Tuning an antibody against ribosomal protein bL27

How does one binding surface satisfy charged side chains, exposed backbone and nonpolar groups all at once? This site on bacterial large ribosomal subunit protein bL27 mixes them across strands and loops, and any polar group that a binder hides from water needs a new partner.

Target sequence: MAHKKAGGSGHNGRDSNPKYRGVKVADGQEVLPGGVIIRQCGTHFHPGEGTDIGRDYTIFAITQGVVKFQRVGKTGKRVVVLPKAN

Starting antibody Fv: VH: EVQLVQSGAEVKKPGESLKISCKGSGYSFITKDIGWVRQMPGKGLEWMGDILPFTGISTYSEKFKVQVTISADKSISTAYLQWSSLKASDTAMYYCARFKQVRPGSSIHPMEYWGQGTLVTVSS VL: DIVMTQTPLSLSVTPGQPASISCRSSQSLVDSDGDTGLHWYLQKPGQSPQLLIYKASDRASGVPDRFSGSGSGTDFTLKISRVEAEDVGVYYCSQTLDVQITFGQGTKVEIK

Computed backbone of the complex, before any changes:
């Protein structure tokens, strides 16, 4: 998906555009600092505790821990890295 | 204090390869994007691309994406700009810069700290 | 690409007098959060660029309060209330709203 999608017109439906990057670490999986969690075009997922976001919207871990995807309100999504229990 | 220290000036011939470096210190190097900016003699500033060292993922200017490679070695806090085959038109000053993230989740990143520049001269 | 147009391209100022530089973008620089992706840089003679103003109006650390930025949407202004000798150099506006970063052509400020 484009990094910025203004207007929205003109996109083709079957486009498996390399701009769509996708989730790289599933909910409940462990990451190390620097681990890429989500590649995305725009901020579909927001960074939360234990994560940060790059200029290209990539969300990555800044701490070691377990990835958790959270809903924020009706349509918002956030990703965090929580300390591993024990 | 934040510092970006670039490799020294280069004098090259057309067709030669080159890799120049930008070493960051005084901050957590791997969590901030590092960009490269070209300034041709007597001309303005041109953004070439940037990299997030933590992930190794680069974003390129459409103008430069087939001309250069941007990389980083996070173990030594260093970003690189590389040509496989220099042209005389590559003669310029090259700056690296660290982006400022205004707030978490913002995509607005001014270039807050700049290296001292690396002069590259490509001539027969 | 978002085109950034600066006026004037050159400015000669008597010390102690105000100066004003205009920057216009080919499209709005306001993001979905209401922030403005417009920044100003100064490149003094023989030096690297330095960040002066970000988000149209916020001064970077250590920048004197005689520098102020204003504007919104597509029209932006950098003002120097009293130009000093150390303010000579080339001023650039730049946008980071788009991933493809662009700069204005630069405005050379000199003391006359």
């Amino acid at each position: 998906m484009a990094h910025k999608k203004a207007g929205g017109s003109g996109h083709n439906g079957r486009d498996s555009n390399p701009k769509y990057r996708g989730v790289k670490v599933a909910d409940g999986q462990e990451v190390l600092p620097g681990g890429v969690i989500i590649r995305q075009c725009g901020t579909h997922f927001h960074p939360g505790e234990g994560t940060d976001i790059g200029r290209d919207y990539t969300i990555f871990a800044i701490t070691q821990g377990v990835v958790k995807f959270q809903r924020v309100g009706k349509t918002g999504k956030r990703v965090v890295v929580l300390p591993k229990a024990n | 204090e934040v510092q970006l220290v670039q490799s020294g000036a280069e004098v090259k011939k057309p067709g030669e390869s080159l890799k120049i470096s930008c070493k960051g210190s005084g901050y957590s190097f791997i969590t901030k994007d590092i960009g490269w900016v070209r300034q041709m003699p007597g001309k303005g500033l041109e953004w070439m691309g940037d990299i997030l060292p933590f992930t190794g993922i680069s974003t390129y200017s459409e103008k430069f994406k087939v001309q250069v490679t941007i990389s980083a070695d996070k173990s030594i806090s260093t970003a690189y700009l590389q040509w496989s085959s220099l042209k005389a038109s590559d003669t310029a000053m090259y700056y690296c810069a660290r982006f400022k993230q205004v707030r978490p989740g913002s995509s607005i990143h001014p270039m807050e700290y700049w290296g001292q520049g690396t002069l590259v001269t490509v001539s027969s | 690409d978002i085109v950034m147009t600066q006026t004037p391209l050159s400015l000669s100022v008597t010390p102690g007098q105000p100066a004003s530089i205009s920057c216009r973008s080919s499209q709005s620089l306001v993001d979905s959060d209401g922030d403005t992706g417009l920044h100003w840089y100064l490149q003094k003679p023989g030096q690297s660029p330095q960040l002066l103003i970000y988000k149209a109006s916020d001064r970077a650390s250590g920048v004197p309060d005689r520098f102020s930025g204003s504007g919104s949407g597509t029209d932006f202004t950098l003002k120097i209330s009293r130009v000093e000798a150390e303010d000579v150099g080339v001023y650039y506006c730049s946008q980071t709203l788009d991933v493809q970063i662009t700069f204005g052509q630069g405005t050379k400020v000199e003391i006359k």

H: and L: mark the antibody's heavy and light chains, each numbered sequentially, and unprefixed residues belong to the target. Every structure and binding outcome here is a prediction, with no experiment behind it.

At the start, Arg55 forms a salt bridge with H:Asp50, hydrogen bonds with H:Asp33 and L:Val99, and lies against H:Phe99, H:His109 and L:Ile101. CDR-H2 covers a nonpolar patch around Pro33 and Phe60. Each mutant is built on the working design, the best so far, and compared with it.

Q: What happens with H:D50E, H:F99S, H:G105K and L:V99A?

A: Predicted affinity decreases. Three mutations alter partners of Arg55, while lysine replaces a CDR-H3 glycine that grazes Thr43, Pro47 and Ile53. Disturbing the arginine's surroundings may be the cost, but the mutant cannot be placed reliably.

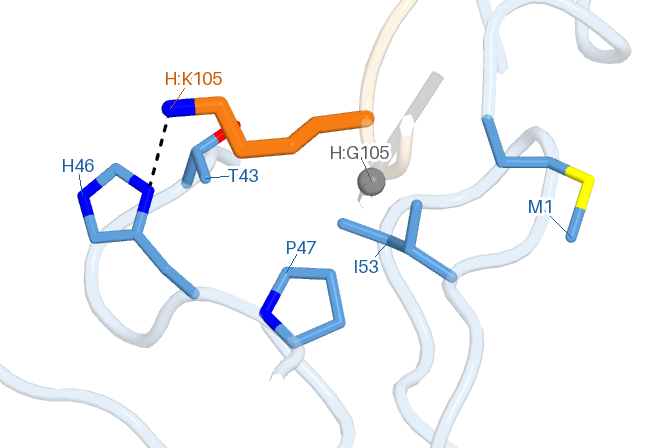
H:G105K near Thr43, Pro47 and Ile53, with the old residue gray, the new orange and the target blue. These views use one predicted model apiece and draw its polar contacts as dashes; the discussion ignores those that don't recur across predictions.

Q: How do H:L52F, H:I57V and H:G105Y fare?

A: This mutant is expected to be a weaker binder. In CDR-H2, the leucine against Phe60 grows and the isoleucine against Arg39 shrinks, while H:Gly105 gains a ring. Crowding is possible, though the new contacts are uncertain.

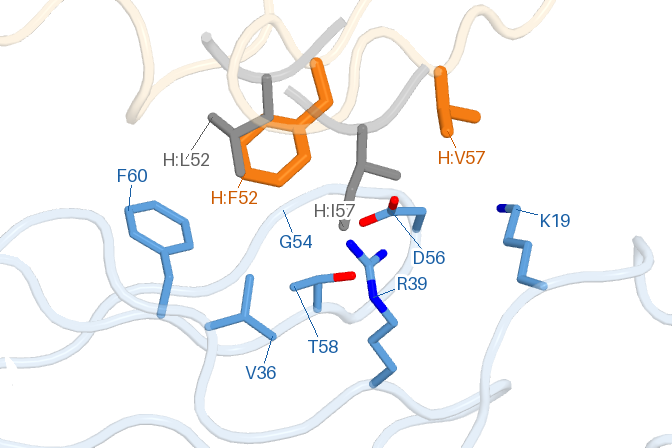
H:L52F and H:I57V with Val36, Arg39 and Phe60.

Q: What about H:F54M, H:F99D, H:Q101Y and H:G105M?

A: They are predicted to diminish binding. Aromatic rings are removed from the Pro33 patch and from beside Arg55, and two lightly engaged CDR-H3 residues grow. No dependable structure shows which change matters.

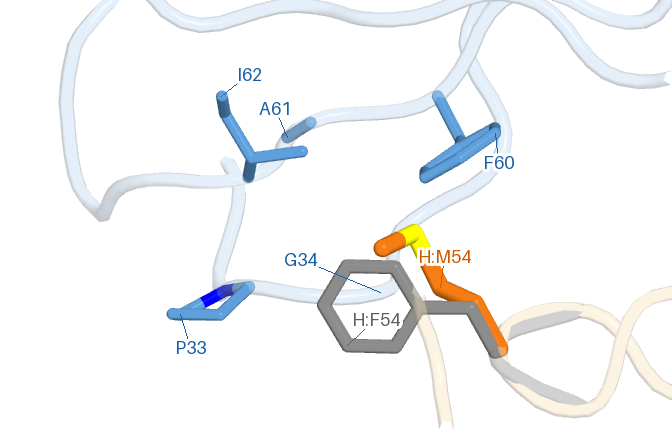
H:F54M laid onto the earlier pose, beside Pro33, Gly34, Phe60 and Ile62.

Q: What does H:Q101K do alone?

A: Predicted affinity increases greatly. The CDR-H3 glutamine only brushes Asp52 and Ile53 on a target strand. Lysine forms a salt bridge with Asp52 and a hydrogen bond to the Ile53 backbone, and L:Val99 also meets Asp56. A long, positive side chain apparently suits this acidic spot, and it joins the working design.

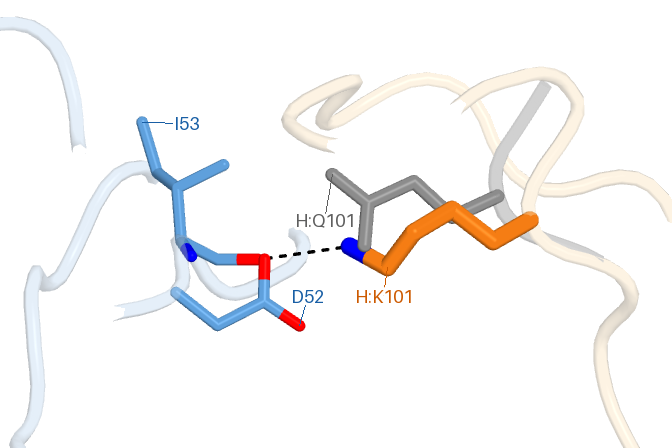
H:Q101K with Asp52 and Ile53.

Q: What follows from H:T55Q, H:S106G, L:S32T and L:I101T?

A: They are predicted to destabilize the complex severely. H:Gln55 gains a hydrogen bond to the Gly34 backbone, and L:Thr101 trades packing against Arg55 for a hydrogen bond. However, the antibody shifts, and H:Phe54 loses Pro33, Phe60 and Ile62. The new bonds probably cannot repay that lost nonpolar contact.

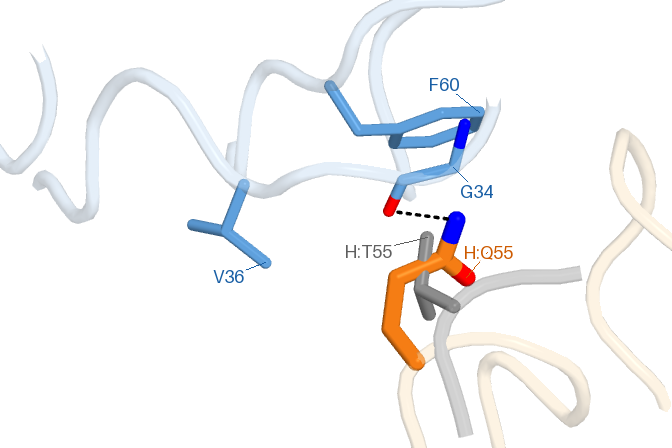
H:T55Q with Gly34, Val36 and Phe60.

Q: How does the design respond to H:G105V, H:S107R and L:S32R?

A: A much weaker binder is expected. H:Ser107 rests against Tyr57, H:Gly105 skims Pro47, Asp52 and Ile53, and L:Ser32 lies near Thr43. Larger residues may not fit, but the mutant's placement is unresolved.

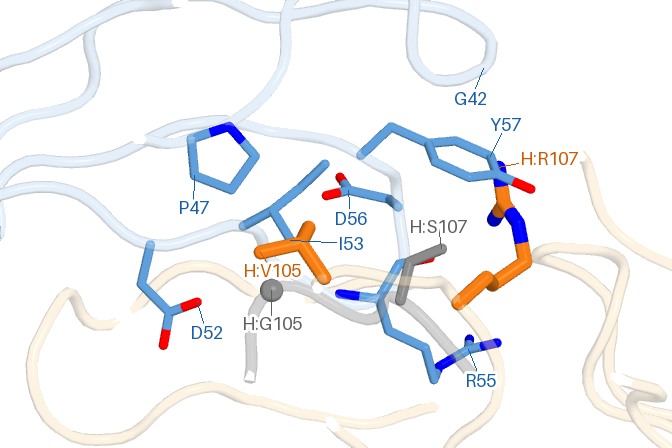
H:S107R and H:G105V laid onto the earlier pose, near Pro47, Ile53 and Tyr57.

Q: What comes of H:D33E, H:F54I, H:S58T and H:H109Q?

A: Together they are predicted to boost binding, and all four are kept. In CDR-H1, H:Asp33 by now has little contact with Arg55, whereas the longer glutamate lies against it and bonds to its backbone. H:Ile54 gives up Ile62 but retains Pro33, Gly34 and Phe60. H:Gln109 stays against Arg55, and H:Thr58 makes no lasting contact. Glutamate's reach is a plausible cause, though it is not tested alone.

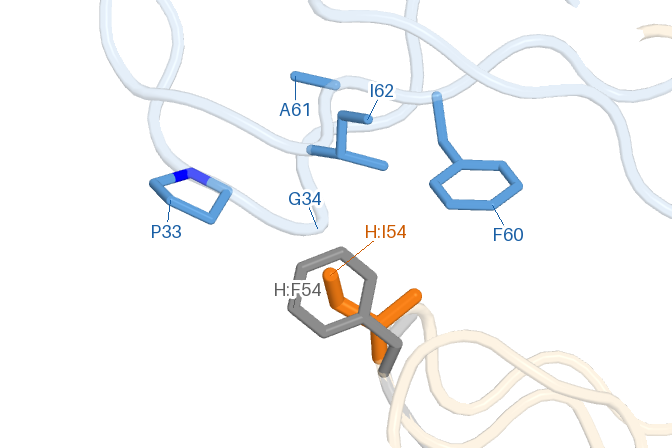
H:F54I with Pro33, Gly34, Phe60 and Ile62.

Q: And H:I54L, H:K101N, H:Q109F and L:V99I?

A: Predicted affinity decreases sharply. The short, neutral asparagine loses both the Asp52 salt bridge and the Ile53 backbone bond, and leucine lets go of Pro33. The other two positions keep their Arg55 contacts, so those losses are the likelier explanation.

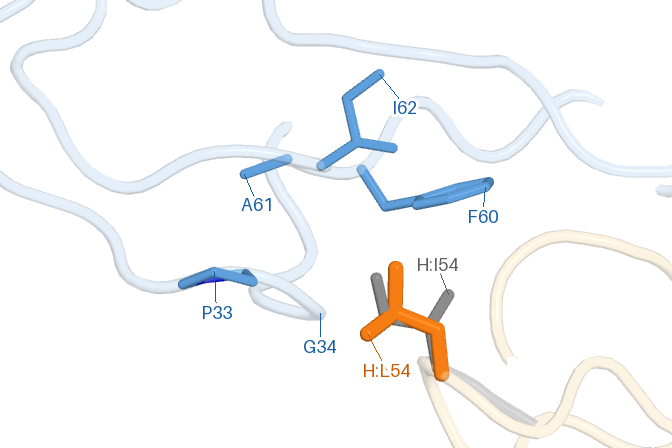
H:I54L near Pro33, Gly34 and Phe60, with the old binder laid onto the new pose.

Q: What is the effect of H:K100A, H:S107A and H:P110V?

A: These CDR-H3 mutations are predicted to stabilize the complex, and all enter the working design. H:Ala107 keeps serine's contact with Tyr57 and adds Ile53, fitting neighbors for a methyl group. Elsewhere, L:Asp33 gains a hydrogen bond to His46. The other two positions have no stable target contact before or after, but might influence the loop's shape.

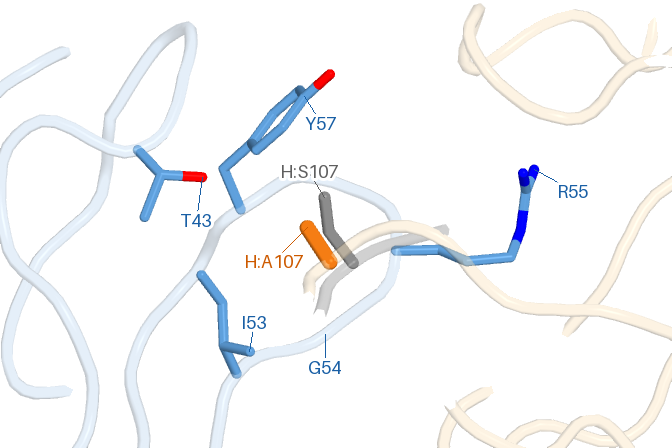
H:S107A with Ile53 and Tyr57.

Q: Where do H:I57N, H:K101Y, H:S106W and L:V99Y lead?

A: They are predicted to diminish binding greatly. H:Tyr101 hydrogen bonds to Asp52 and the Ile53 backbone but cannot form a salt bridge, which suggests that lysine's charge matters. L:Tyr99 loses valine's contact with Asp56, and the His46 bond disappears. H:Asn57 and H:Trp106 remain peripheral.

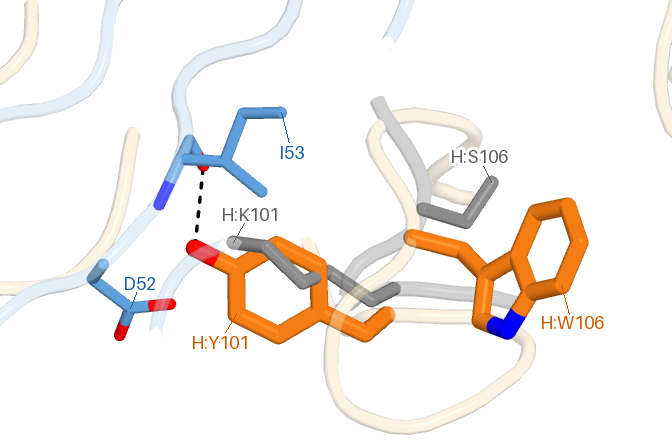
H:K101Y and H:S106W near Asp52 and Ile53, with the old binder laid onto the new pose.

Q: How about H:E33W, H:T59D, L:D98Q and L:I101W?

A: This is expected to be a far weaker binder. H:Asp59 adds a salt bridge to Arg55 and both tryptophans touch that arginine, but glutamate's bond to its backbone is gone. H:Lys101 also loses its packing against Ile53, while L:Gln98 stays marginal. Two large rings may overcrowd the space around Arg55.

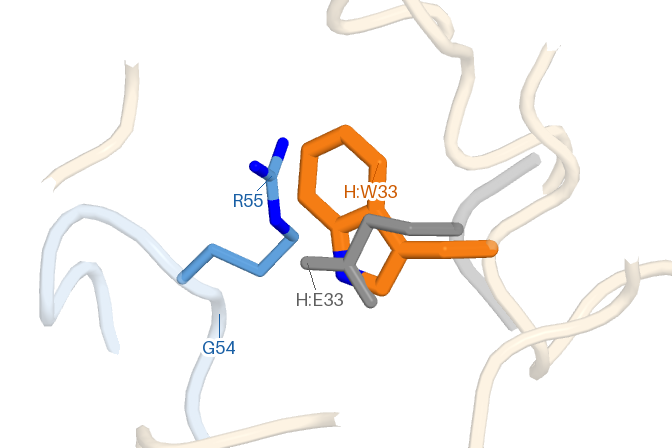
H:E33W with Gly54 and Arg55.

Q: What do H:A107D, H:Q109E and L:D33N bring?

A: Predicted affinity decreases. H:Asp107 gains a hydrogen bond to Thr43, but both it and H:Lys101 stop packing against Ile53. H:Glu109 still meets Arg55, while L:Asn33 in CDR-L1 drops the His46 bond. That loss, or a charge beside nonpolar Ile53, could be responsible.

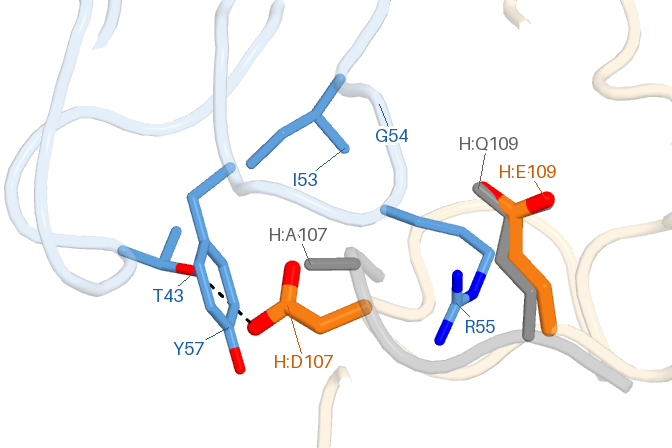
H:A107D and H:Q109E with Thr43, Ile53, Arg55 and Tyr57.

Q: Do H:I54V, H:A107V and L:V99L change anything?

A: They are predicted to destabilize the complex. H:Val107 and L:Leu99 keep the old contacts and add packing against Arg55, which also gains a bond from the L:Asp98 backbone. The shorter H:Val54 loses Pro33, which may outweigh these gains, but the contacts do not settle it.

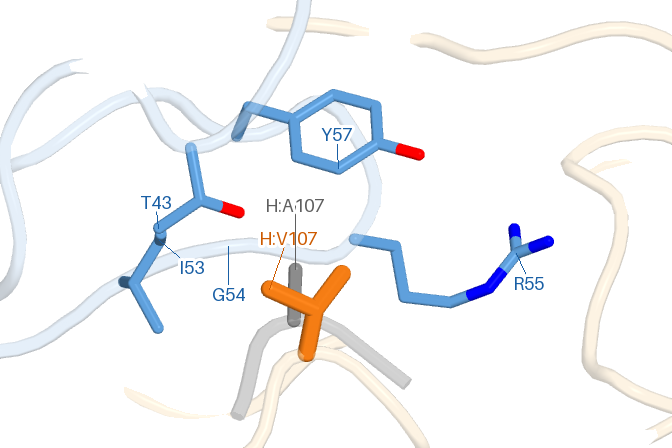
H:A107V with Ile53, Arg55 and Tyr57.

Q: What results from H:A107P, H:Q109F and L:Q100V?

A: The prediction is a weaker binder. H:Phe109 adds contact with Gly54, and L:Val100 stays off the target. However, H:Pro107 and H:Lys101 both lose their hold on Ile53, and the His46 bond goes. Proline's constrained backbone may reshape CDR-H3.

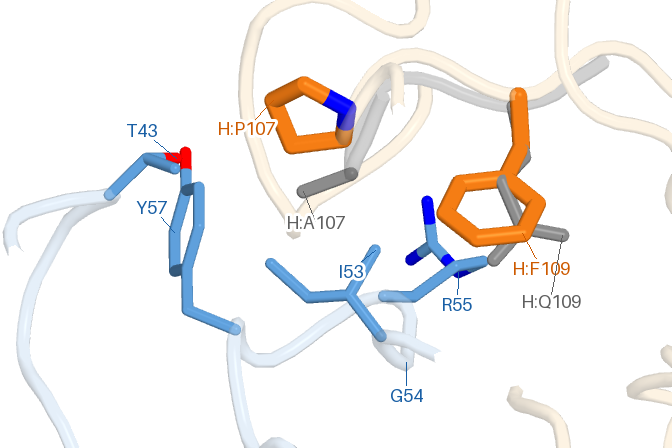
H:A107P and H:Q109F with Ile53, Gly54, Arg55 and Tyr57.

Q: What does L:L97Y do by itself?

A: Predicted affinity is essentially unchanged, so leucine stays. Either side chain at this CDR-L3 position only grazes Tyr57, so the ring seems to add little.

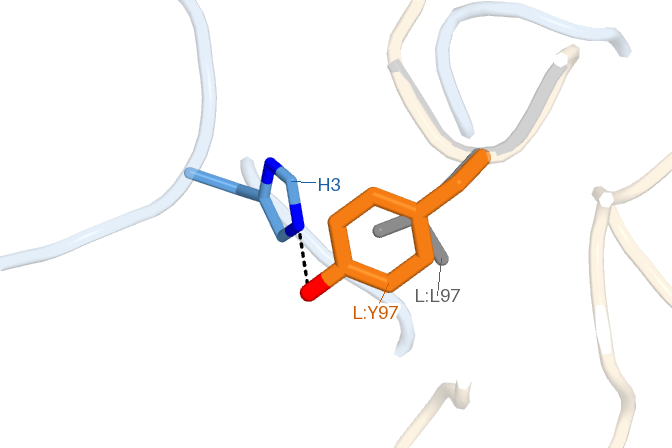
L:L97Y with the target's His3, the old binder laid onto the new pose.

The best design overall carries H:D33E, H:F54I, H:S58T, H:K100A, H:Q101K, H:S107A, H:H109Q and H:P110V. Its interface is confidently modelled, and it is expected to be a much stronger binder than the start.

Its sequence: VH: EVQLVQSGAEVKKPGESLKISCKGSGYSFITKEIGWVRQMPGKGLEWMGDILPITGITTYSEKFKVQVTISADKSISTAYLQWSSLKASDTAMYYCARFAKVRPGSAIQVMEYWGQGTLVTVSS VL: DIVMTQTPLSLSVTPGQPASISCRSSQSLVDSDGDTGLHWYLQKPGQSPQLLIYKASDRASGVPDRFSGSGSGTDFTLKISRVEAEDVGVYYCSQTLDVQITFGQGTKVEIK

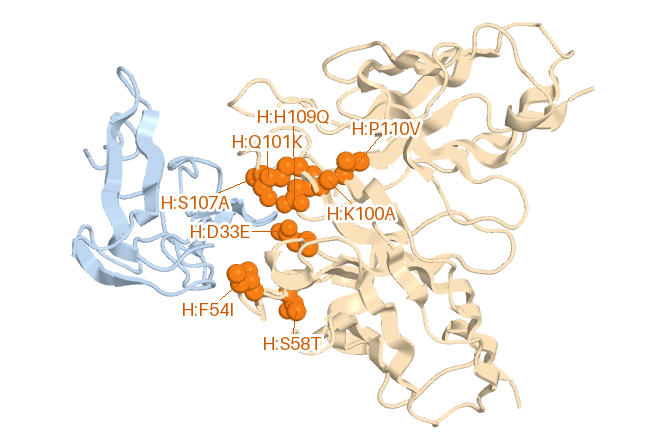
The whole final complex, with the target pale blue, the binder pale orange and the mutated side chains as orange spheres.

The predictions most clearly favor a long, positive side chain at H:101, where lysine pairs with Asp52 and bonds to the Ile53 backbone. This is the only gain traced to a single mutation. The combined mutants suggest surrounding Arg55 with acids at H:33 and H:50, packing from H:Phe99, H:Gln109 and L:Ile101, and a backbone bond from L:Val99. They also favor a nonpolar H:54 that reaches both Pro33 and Phe60, a small alanine at H:107 against Ile53 and Tyr57, and L:Asp33 facing His46.

The predictions argue against removing the charge at H:101 and, more tentatively, against enlarging H:Gly105 or H:Ala107, flanking Arg55 with tryptophans, or gaining hydrogen bonds at the expense of the nonpolar patch.